A nanobody against lipoprotein LppV from Mycobacterium adipatum

Target sequence: MAASDAEAELRTRPSFEEARQQYRAAIEGWAAQIASMSPELTWHVKEDSWGGCSGDYVDTAGVHTYAYVVFSAPIADEIWPSALDVVRHGAAQLGAANVTTPVDRPGDHHVVFSGNDGVTVEFGTKAAGVLSATSDCRLRRADMPPGS

Starting nanobody, numbered sequentially along the chain: QVQLQESGGGLVQAGGSLTLSCAVSGLKVNLKTMGWFRQAPGKEREFVAAILLIIGEPYYTDSVKGRFTISRDNAKNTVFLQMNSLKPEDTAVYYCAAAKGSLVFYLENEGVYDYWGQGTQVTVSS

The predicted pose of the binder on its target:
């Protein structure tokens, strides 16, 4: 795909700023629901950042959002299925319905939900519970033509 | 299919330097992490370094910190390992690996890497 065609495609998508807010709100909502399942479980956002796109969009001004949450403790096996269901449902709403499970054993889980164009949600636990979410490629509002 | 091809290996004197490269080719896949593992004769393969491709954040095993630098060129789908102050203990076959995931706690776990290169030999003479 030529760079001009790739940028034209990105212009049809909501902006990077909208995606960043959407993904940040989503991952925080999932974390809050999960934390409510276990006494004294807390969480914090460790990363709320962005980076350049790859693949068909590598020569564009596009960027992916990247959000990353760490829990204060491991996600216990007793609640893991319920916590995973929260993340599975949320990931599907972002278009990340394809599932792989690199690690699945007692006390040690890692699940990856994937969608088109780099949309990714990951949920795992070992020393601590962790969540991440990455958007598809988006243009910053400043990189769009006026009146977009 | 995704293919990883390492290059840059060879023979070098202790204290010397080498740069390894890993090029990604084949079907376009949204990779999140690339890394390097190594296997010395008679030993298990061990983690060396990894980089989160979106944000460029590097991670290293302790024995290479300060000597090795992992970096990326997303425009060329290439990851590099700059190896300085090489020691005979660094002698190994070095493997490039790539993952669809980016969870930091799992970067040292071979099982989370979906794609592997064929390996390139690095030999550090005394």
């Amino acid at each position: 795909m030529a760079a001009s065609d790739a940028e034209a495609e990105l212009r049809t998508r909501p902006s990077f700023e909208e995606a960043r807010q959407q993904y940040r709100a989503a991952i925080e909502g999932w974390a809050a629901q999960i934390a409510s399942m276990s006494p004294e479980l807390t969480w914090h956002v460790k990363e709320d950042s962005w980076g350049g796109c790859s693949g068909d969009y590598v020569d564009t001004a596009g960027v992916h959002t990247y959000a990353y949450v760490v829990f204060s403790a491991p996600i216990a096996d007793e609640i893991w299925p319920s916590a995973l269901d929260v993340v599975r449902h949320g990931a599907a709403q972002l278009g990340a319905a394809n599932v792989t499970t690199p690690v699945d054993r007692p006390g040690d889980h890692h699940v990856v939900f994937s969608g088109n164009d780099g949309v990714t949600v990951e949920f795992g636990t070992k020393a601590a519970g962790v969540l991440s979410a990455t958007s598809d490629c988006r243009l910053r509002r400043a990189d769009m033509p006026p009146g977009s | 299919q995704v293919q990883l091809q390492e290059s840059g290996g060879g023979l070098v004197q202790a204290g010397g330097s080498l740069t390894l490269s890993c090029a990604v080719s084949g079907l376009k896949v949204n990779l999140k992490t690339m890394g390097w593992f190594r296997q010395a004769p008679g030993k298990e393969r061990e983690f060396v370094a990894a980089i989160l491709l979106i944000i460029g954040e590097p991670y290293y095993t302790d024995s290479v910190k300060g000597r090795f630098t992992i970096s990326r060129d997303n425009a060329k789908n290439t990851v590099f390992l700059q190896m300085n102050s090489l020691k005979p203990e660094d002698t190994a076959v070095y493997y490039c690996a790539a993952a669809k995931g980016s969870l930091v706690f799992y970067l040292e776990n071979e099982g989370v890497y979906d794609y592997w290169g064929q390996g390139t030999q690095v030999t550090v003479s005394s």

All structures and effects on binding described here were calculated, and none was measured in an experiment.

1. Proline in place of Ile54, in the nanobody's CDR2, reduced predicted binding. The isoleucine had rested against target Gly51, His64 and Thr134, and the variant could not be placed reliably. Proline may have removed useful packing or strained the loop.

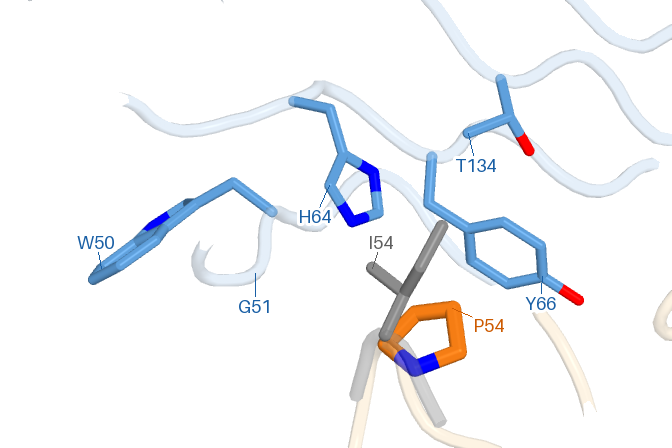
Proline in place of Ile54 near target Gly51, His64 and Thr134, with the old side chain gray, the new one orange and target residues blue. Each close-up shows one of several predicted models, with close polar atoms joined by dashes; the description keeps to bonds found in a majority of the models.

2. Serine in place of Asn30 in CDR1, with arginine for Ser102 and serine for Leu103 in CDR3, brought a large predicted loss. Asn30 had touched target Gly118, Ser102 had hydrogen-bonded to target Glu122, and Leu103 had lain against target His110, Glu122 and Val130. No dependable complex emerged, though losing the leucine's nonpolar bulk plausibly contributed.

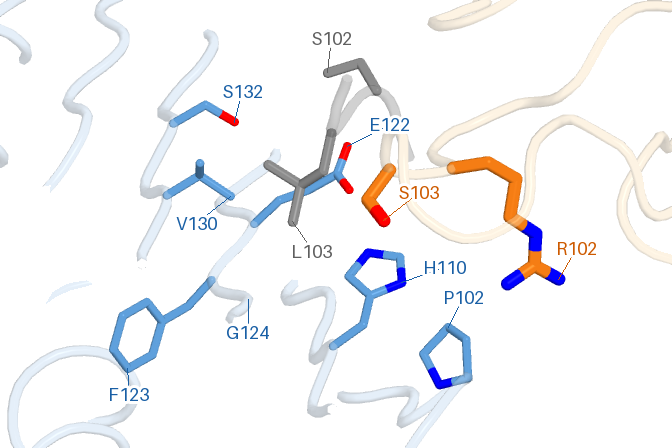
Serine at 103 and arginine at 102, near target His110, Glu122 and Val130.

3. With serine in place of Gly101 in CDR3, predicted binding was essentially unchanged. The glycine had only grazed target Glu122, whereas the serine hydrogen-bonded to it. Such a bond may merely repay the cost of displacing water. The starting design remained the baseline.

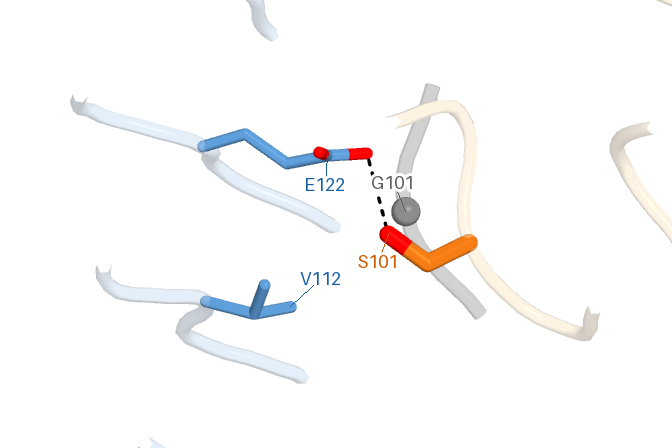
Serine in place of Gly101, near target Val112 and Glu122.

4. Tryptophan in place of Tyr106 in CDR3 produced a large predicted gain. The tyrosine had packed against target Val103, His110 and Lys126, hydrogen-bonding to Asp108 and the backbone of His109 and Thr125. Tryptophan lost those backbone bonds but kept the rest and spread onto target Gly124, Thr125 and Val130. The broader ring probably filled the site better while still offering Asp108 a donor. This became the baseline.

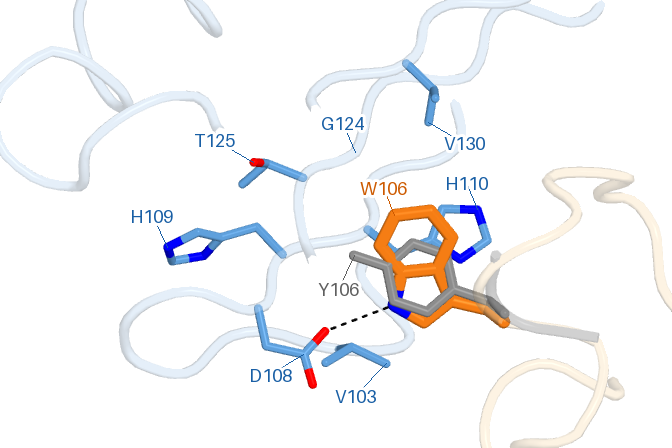
Tryptophan in place of Tyr106, among target Val103, Asp108, His110, Gly124, Thr125 and Val130.

5. Methionine in place of Ile55 in CDR2, with glutamate for Ser102 and tyrosine for Gly111 in CDR3, was strongly disfavored by the calculation. Residue 55 moved from target Tyr66 to Glu47, and Tyr111 made little contact. Glu102 bonded to target Tyr66 but lost the serine's side-chain bond to target Glu122, putting an acid near an acid, which may have been costly.

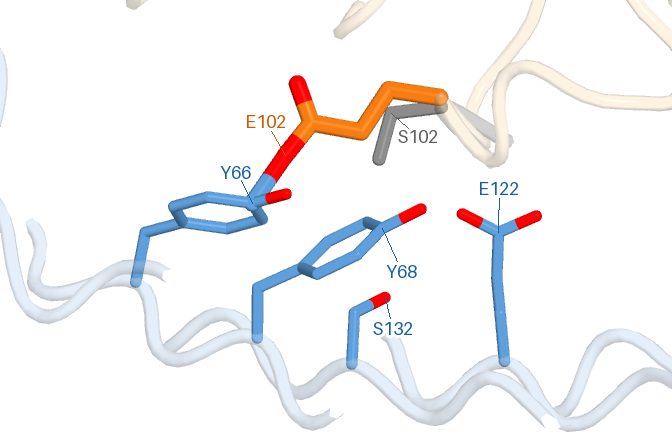
Glutamate in place of Ser102, near target Tyr66 and Glu122.

6. A variant with aspartate in place of Ile54 and alanine for both Gly101 and Ser102 was predicted to bind far worse. Asp54 hydrogen-bonded to target His64 but left Gly51 and Thr134. Ala101 added little, and Ala102, lacking a hydroxyl, held target Glu122 through its backbone alone. The nanobody's Asn30 and Lys32 also let go of target Gly118, so the cause could not be isolated.

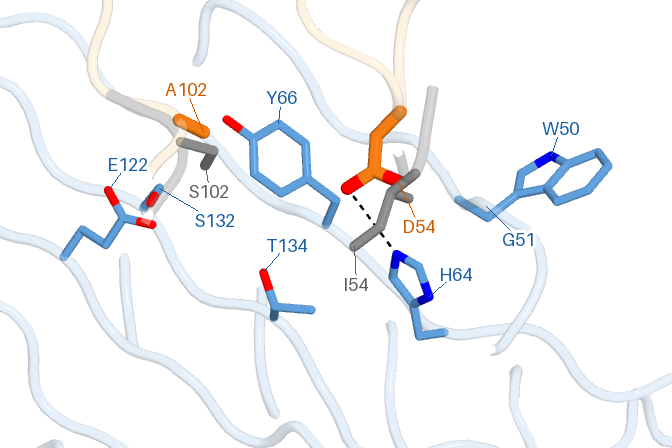
Aspartate at 54 and alanine at 102, near target Gly51, His64, Glu122 and Thr134.

7. Asparagine in place of Ile54, on its own, greatly reduced predicted binding. It exchanged the isoleucine's packing for a hydrogen bond to target His64, and the neighboring Ile55 came off target Tyr66. Because asparagine is uncharged and similar in size, this suggested that the site needed a nonpolar surface.

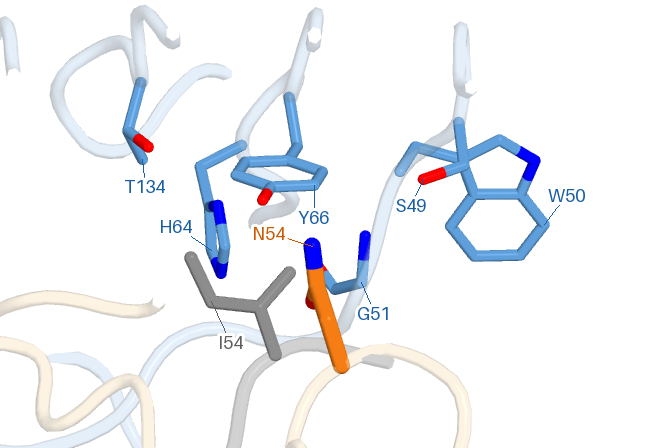
Asparagine in place of Ile54, near target Gly51, His64, Tyr66 and Thr134.

8. Histidine in place of Gly101, tyrosine for Leu103 and leucine for Phe105, all in CDR3, underperformed badly in silico. In the baseline, Leu103 sat among target Tyr68, His110, Glu122 and Val130, while Phe105 covered target Lys126, Ala127, Ala128 and Val130. The new rings may have crowded the interface, but the modelled arrangement was too uncertain to tell.

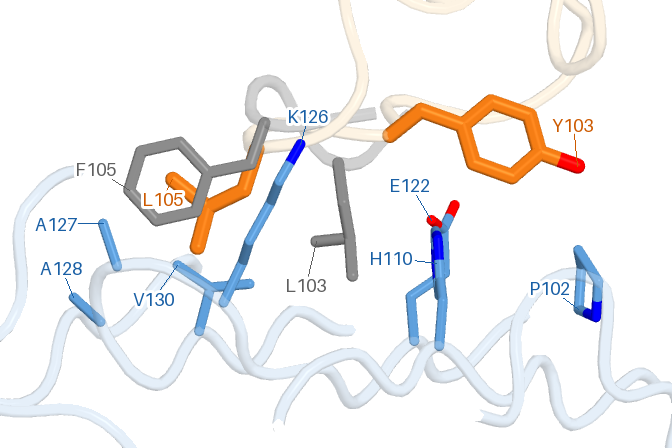
Tyrosine at 103 and leucine at 105, near target His110, Glu122, Lys126 and Val130.

9. Histidine in place of Leu52 in CDR2, with threonine for Ile54 and lysine for Leu103, gave a large predicted loss. Again no trustworthy complex was obtained. Leu52 had only brushed target Tyr66, so the likelier cause was putting polar groups at the well-packed positions 54 and 103.

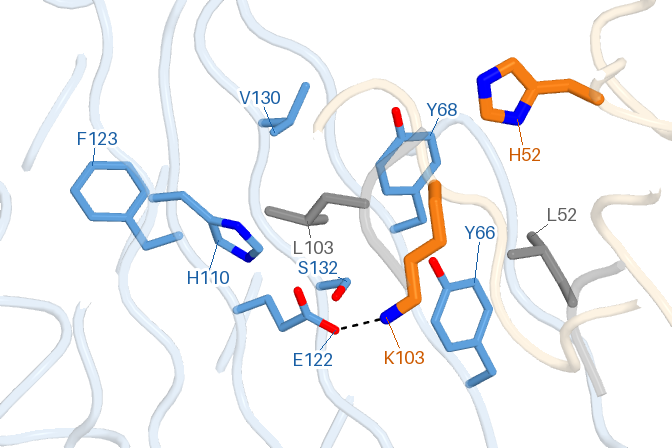
Lysine at 103 and histidine at 52, near target Tyr66, Tyr68, His110 and Val130.

10. Aspartate in place of Lys28 in CDR1, tyrosine for Leu52 and threonine for Ser102 left predicted binding about the same. Residue 28 lost its salt bridge to target Asp56, and residue 52 stayed marginal. Threonine preserved the serine's bonds to target Glu122, consistent with a small hydroxyl side chain suiting that position. The baseline was kept.

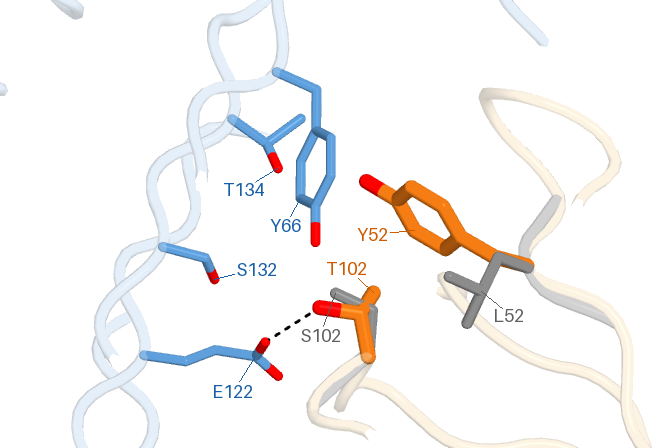
Threonine at 102 and tyrosine at 52, near target Tyr66, Glu122 and Ser132.

11. Arginine in place of Lys100 in CDR3 made no appreciable difference to predicted binding. The lysine had skimmed target Thr120, and the arginine merely skimmed target Thr100 and Val112. Neither formed a salt bridge, and the substitution was not carried forward.

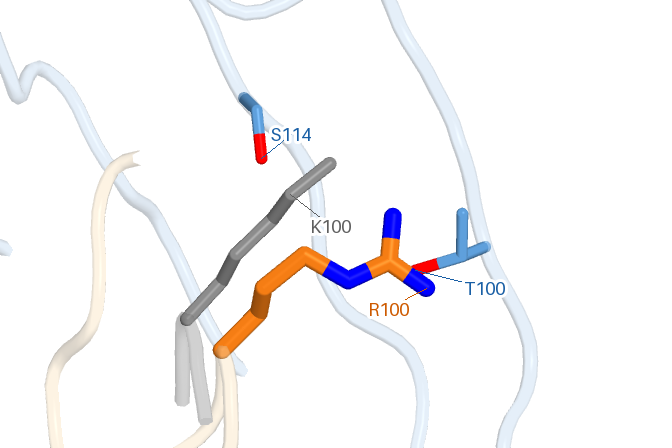
Arginine in place of Lys100, near target Thr100 and Ser114.

12. Aspartate in place of Phe105 improved predicted binding. The ring's packing against the target's Lys126–Ala128 turn and Val130 gave way to a hydrogen bond from the nanobody backbone to target Lys126. An acid near that lysine may have been favorable, although no salt bridge appeared, and the ring was evidently dispensable. This became the baseline.

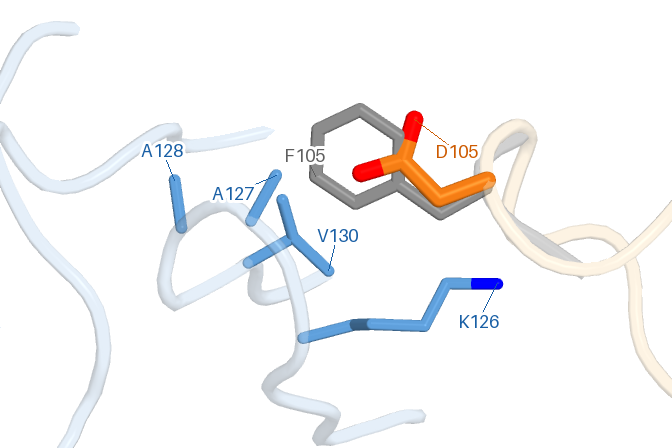
Aspartate in place of Phe105, beside target Lys126, Ala127, Ala128 and Val130.

13. Alanine in place of Thr33 in CDR1 was disfavored by the calculation. Neither residue touched the target consistently, so any effect was presumably indirect. The nanobody's Lys32 stopped packing against target Thr120, and its framework Lys76 left target Gly52 and Ser54, hinting that the threonine helped position the loop.

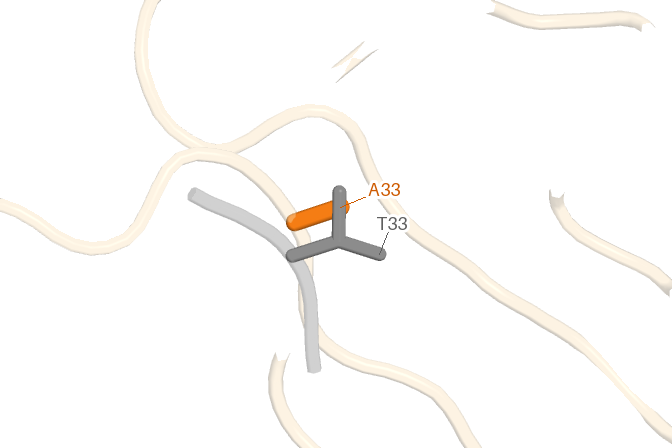
Alanine in place of Thr33, with no target residue close enough to draw.

14. With leucine in place of Asn30, arginine for Ile55 and phenylalanine for Gly101, the nanobody was predicted to bind much worse. Leu30 reached target His64, Arg55 left target Tyr66 for a salt bridge with Glu47, and Phe101 met target His110 and Glu122. Meanwhile Lys32 lost its bond to target Gly118 and Ile54 slipped off target Gly51, suggesting that the larger side chains displaced existing contacts.

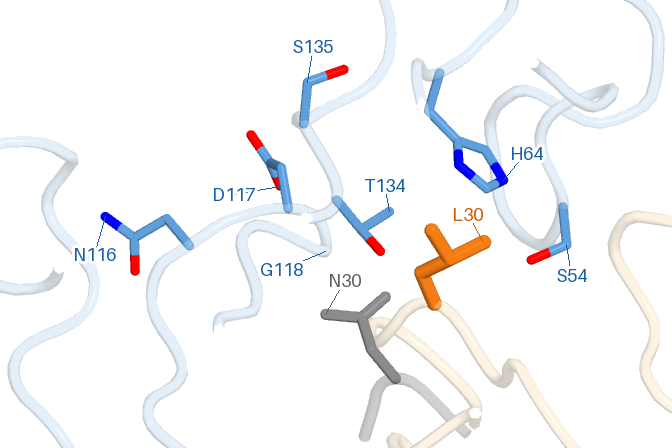
Leucine in place of Asn30, near target His64, Asp117 and Gly118.

15. Isoleucine in place of Lys32 in CDR1, aspartate for Ser102 and tyrosine for Asp105 caused a large predicted loss. Ile32 could not make the lysine's hydrogen bonds to target Gly118 and Thr120. Asp102 bonded to target Tyr66 and Ser132 but sat close to the like charge of Glu122. Tyr105 restored aromatic packing at the expense of the bond to target Lys126. Any of these could have contributed.

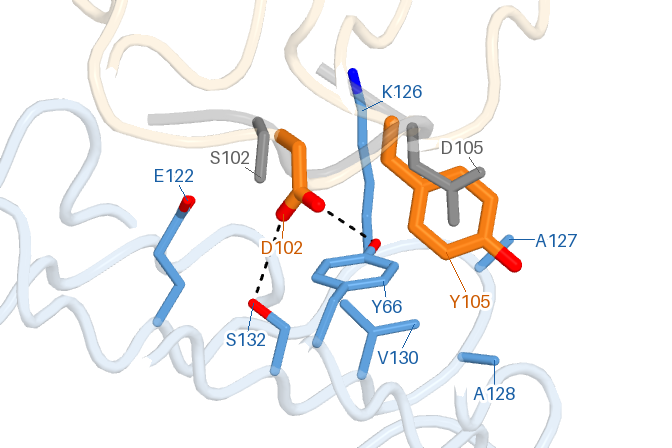
Aspartate at 102 and tyrosine at 105, near target Tyr66, Glu122, Lys126 and Ser132.

16. Arginine in place of Lys100, alanine for Gly101 and proline for Val104, all in CDR3, outperformed the baseline in silico. Arg100 and Ala101 touched the target only lightly, but Pro104 packed against target Tyr68, which the valine had barely reached. The nanobody's Leu103 gained a backbone bond to target Glu122 and contact with Phe123. Alanine and proline may have stiffened the loop in a suitable shape, though neither was tried alone. All three substitutions were carried forward.

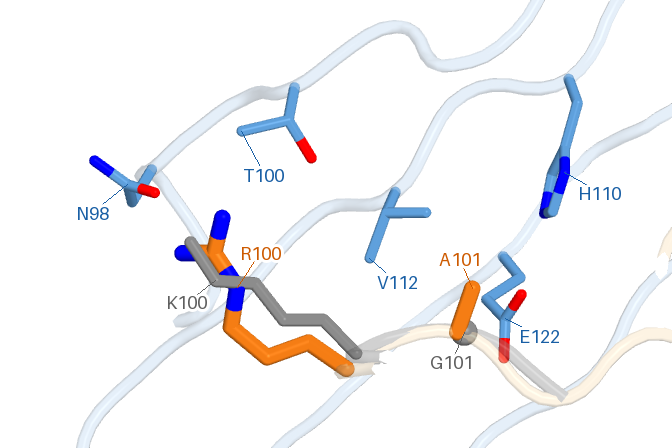
Arginine at 100 and alanine at 101, near target Thr100, His110, Val112 and Glu122.

17. Serine in place of Asn30, methionine for Leu103 and tryptophan for Asp105 sharply reduced predicted binding. Residue 30 switched its hydrogen bond from the backbone of target Gly118 to His64, while methionine kept most of the leucine's contacts. Trp105, like the earlier tyrosine, covered the target's turn but lost the bond to Lys126. The contacts did not readily explain so large a drop.

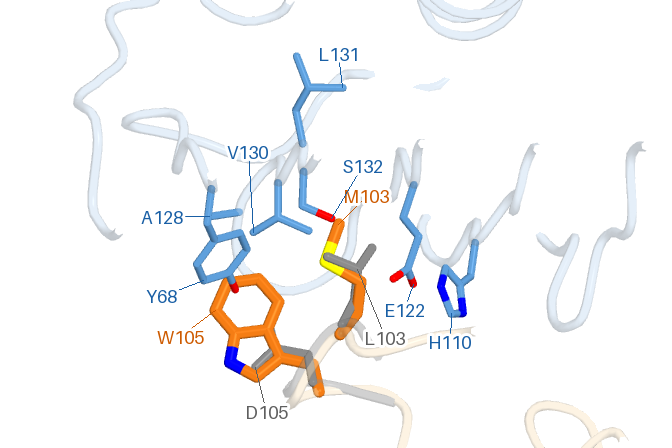
Methionine at 103 and tryptophan at 105, near target Tyr68, His110, Ala128 and Val130.

18. Arginine in place of Lys32, phenylalanine for Leu103 and glutamate for Asp105 underperformed in silico. Arg32 traded hydrogen bonds to target Gly118 and Thr120 for bonds to Ser132 and Thr134 and a salt bridge with Glu122. Phe103 extended to target Leu131 and Ser132, and Glu105 bonded to the backbone of target Ala127. However, Pro104 lost target Tyr68 and Trp106 lost target Val103, so the extra bulk may have unseated CDR3.

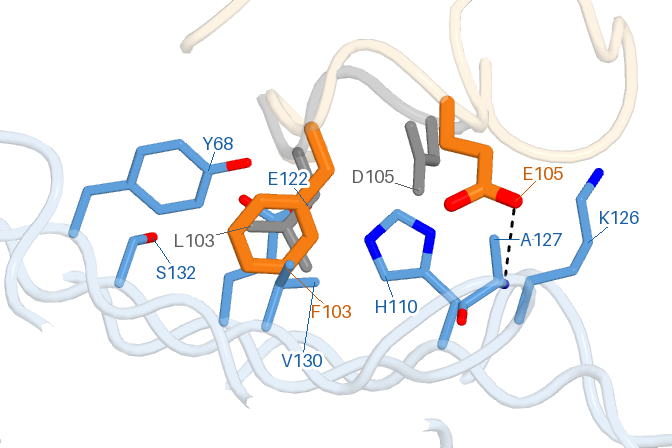
Phenylalanine at 103 and glutamate at 105, near target Tyr68, Glu122, Lys126 and Ala127.

The best design came from step 16 and carried the substitutions Arg100, Ala101, Pro104, Asp105 and Trp106. It was predicted to bind far better than the starting nanobody, with a confidently modelled interface.

Final sequence: QVQLQESGGGLVQAGGSLTLSCAVSGLKVNLKTMGWFRQAPGKEREFVAAILLIIGEPYYTDSVKGRFTISRDNAKNTVFLQMNSLKPEDTAVYYCAAARASLPDWLENEGVYDYWGQGTQVTVSS

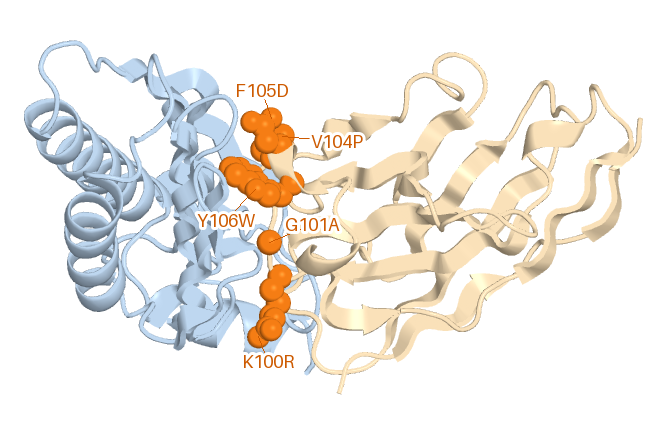
The final complex, with the target pale blue, the nanobody pale orange and the substituted side chains as orange spheres.

Against this largely β-strand face of LppV, the predictions favored a broad aromatic donor at nanobody position 106, with tryptophan covering target His110 and Val130 and bonding to Asp108. They favored nonpolar packing from Ile54 against target Gly51, His64 and Thr134, and a small acid over phenylalanine at 105, beside target Lys126. Evidence from combined substitutions, which was less direct, supported leucine at 103, proline at 104 and isoleucine at 55 against the target's Tyr66 and Tyr68 region. It also supported a small hydroxyl at 102 for target Glu122, and Asn30 and Lys32 as donors to the backbone of target Gly118. The calculations argued against polar residues or proline at 54 and against trimming Thr33, and more tentatively against acids at 102 and rings at 101 or 103. New hydrogen bonds and salt bridges brought no predicted gain when they came at the expense of these core contacts.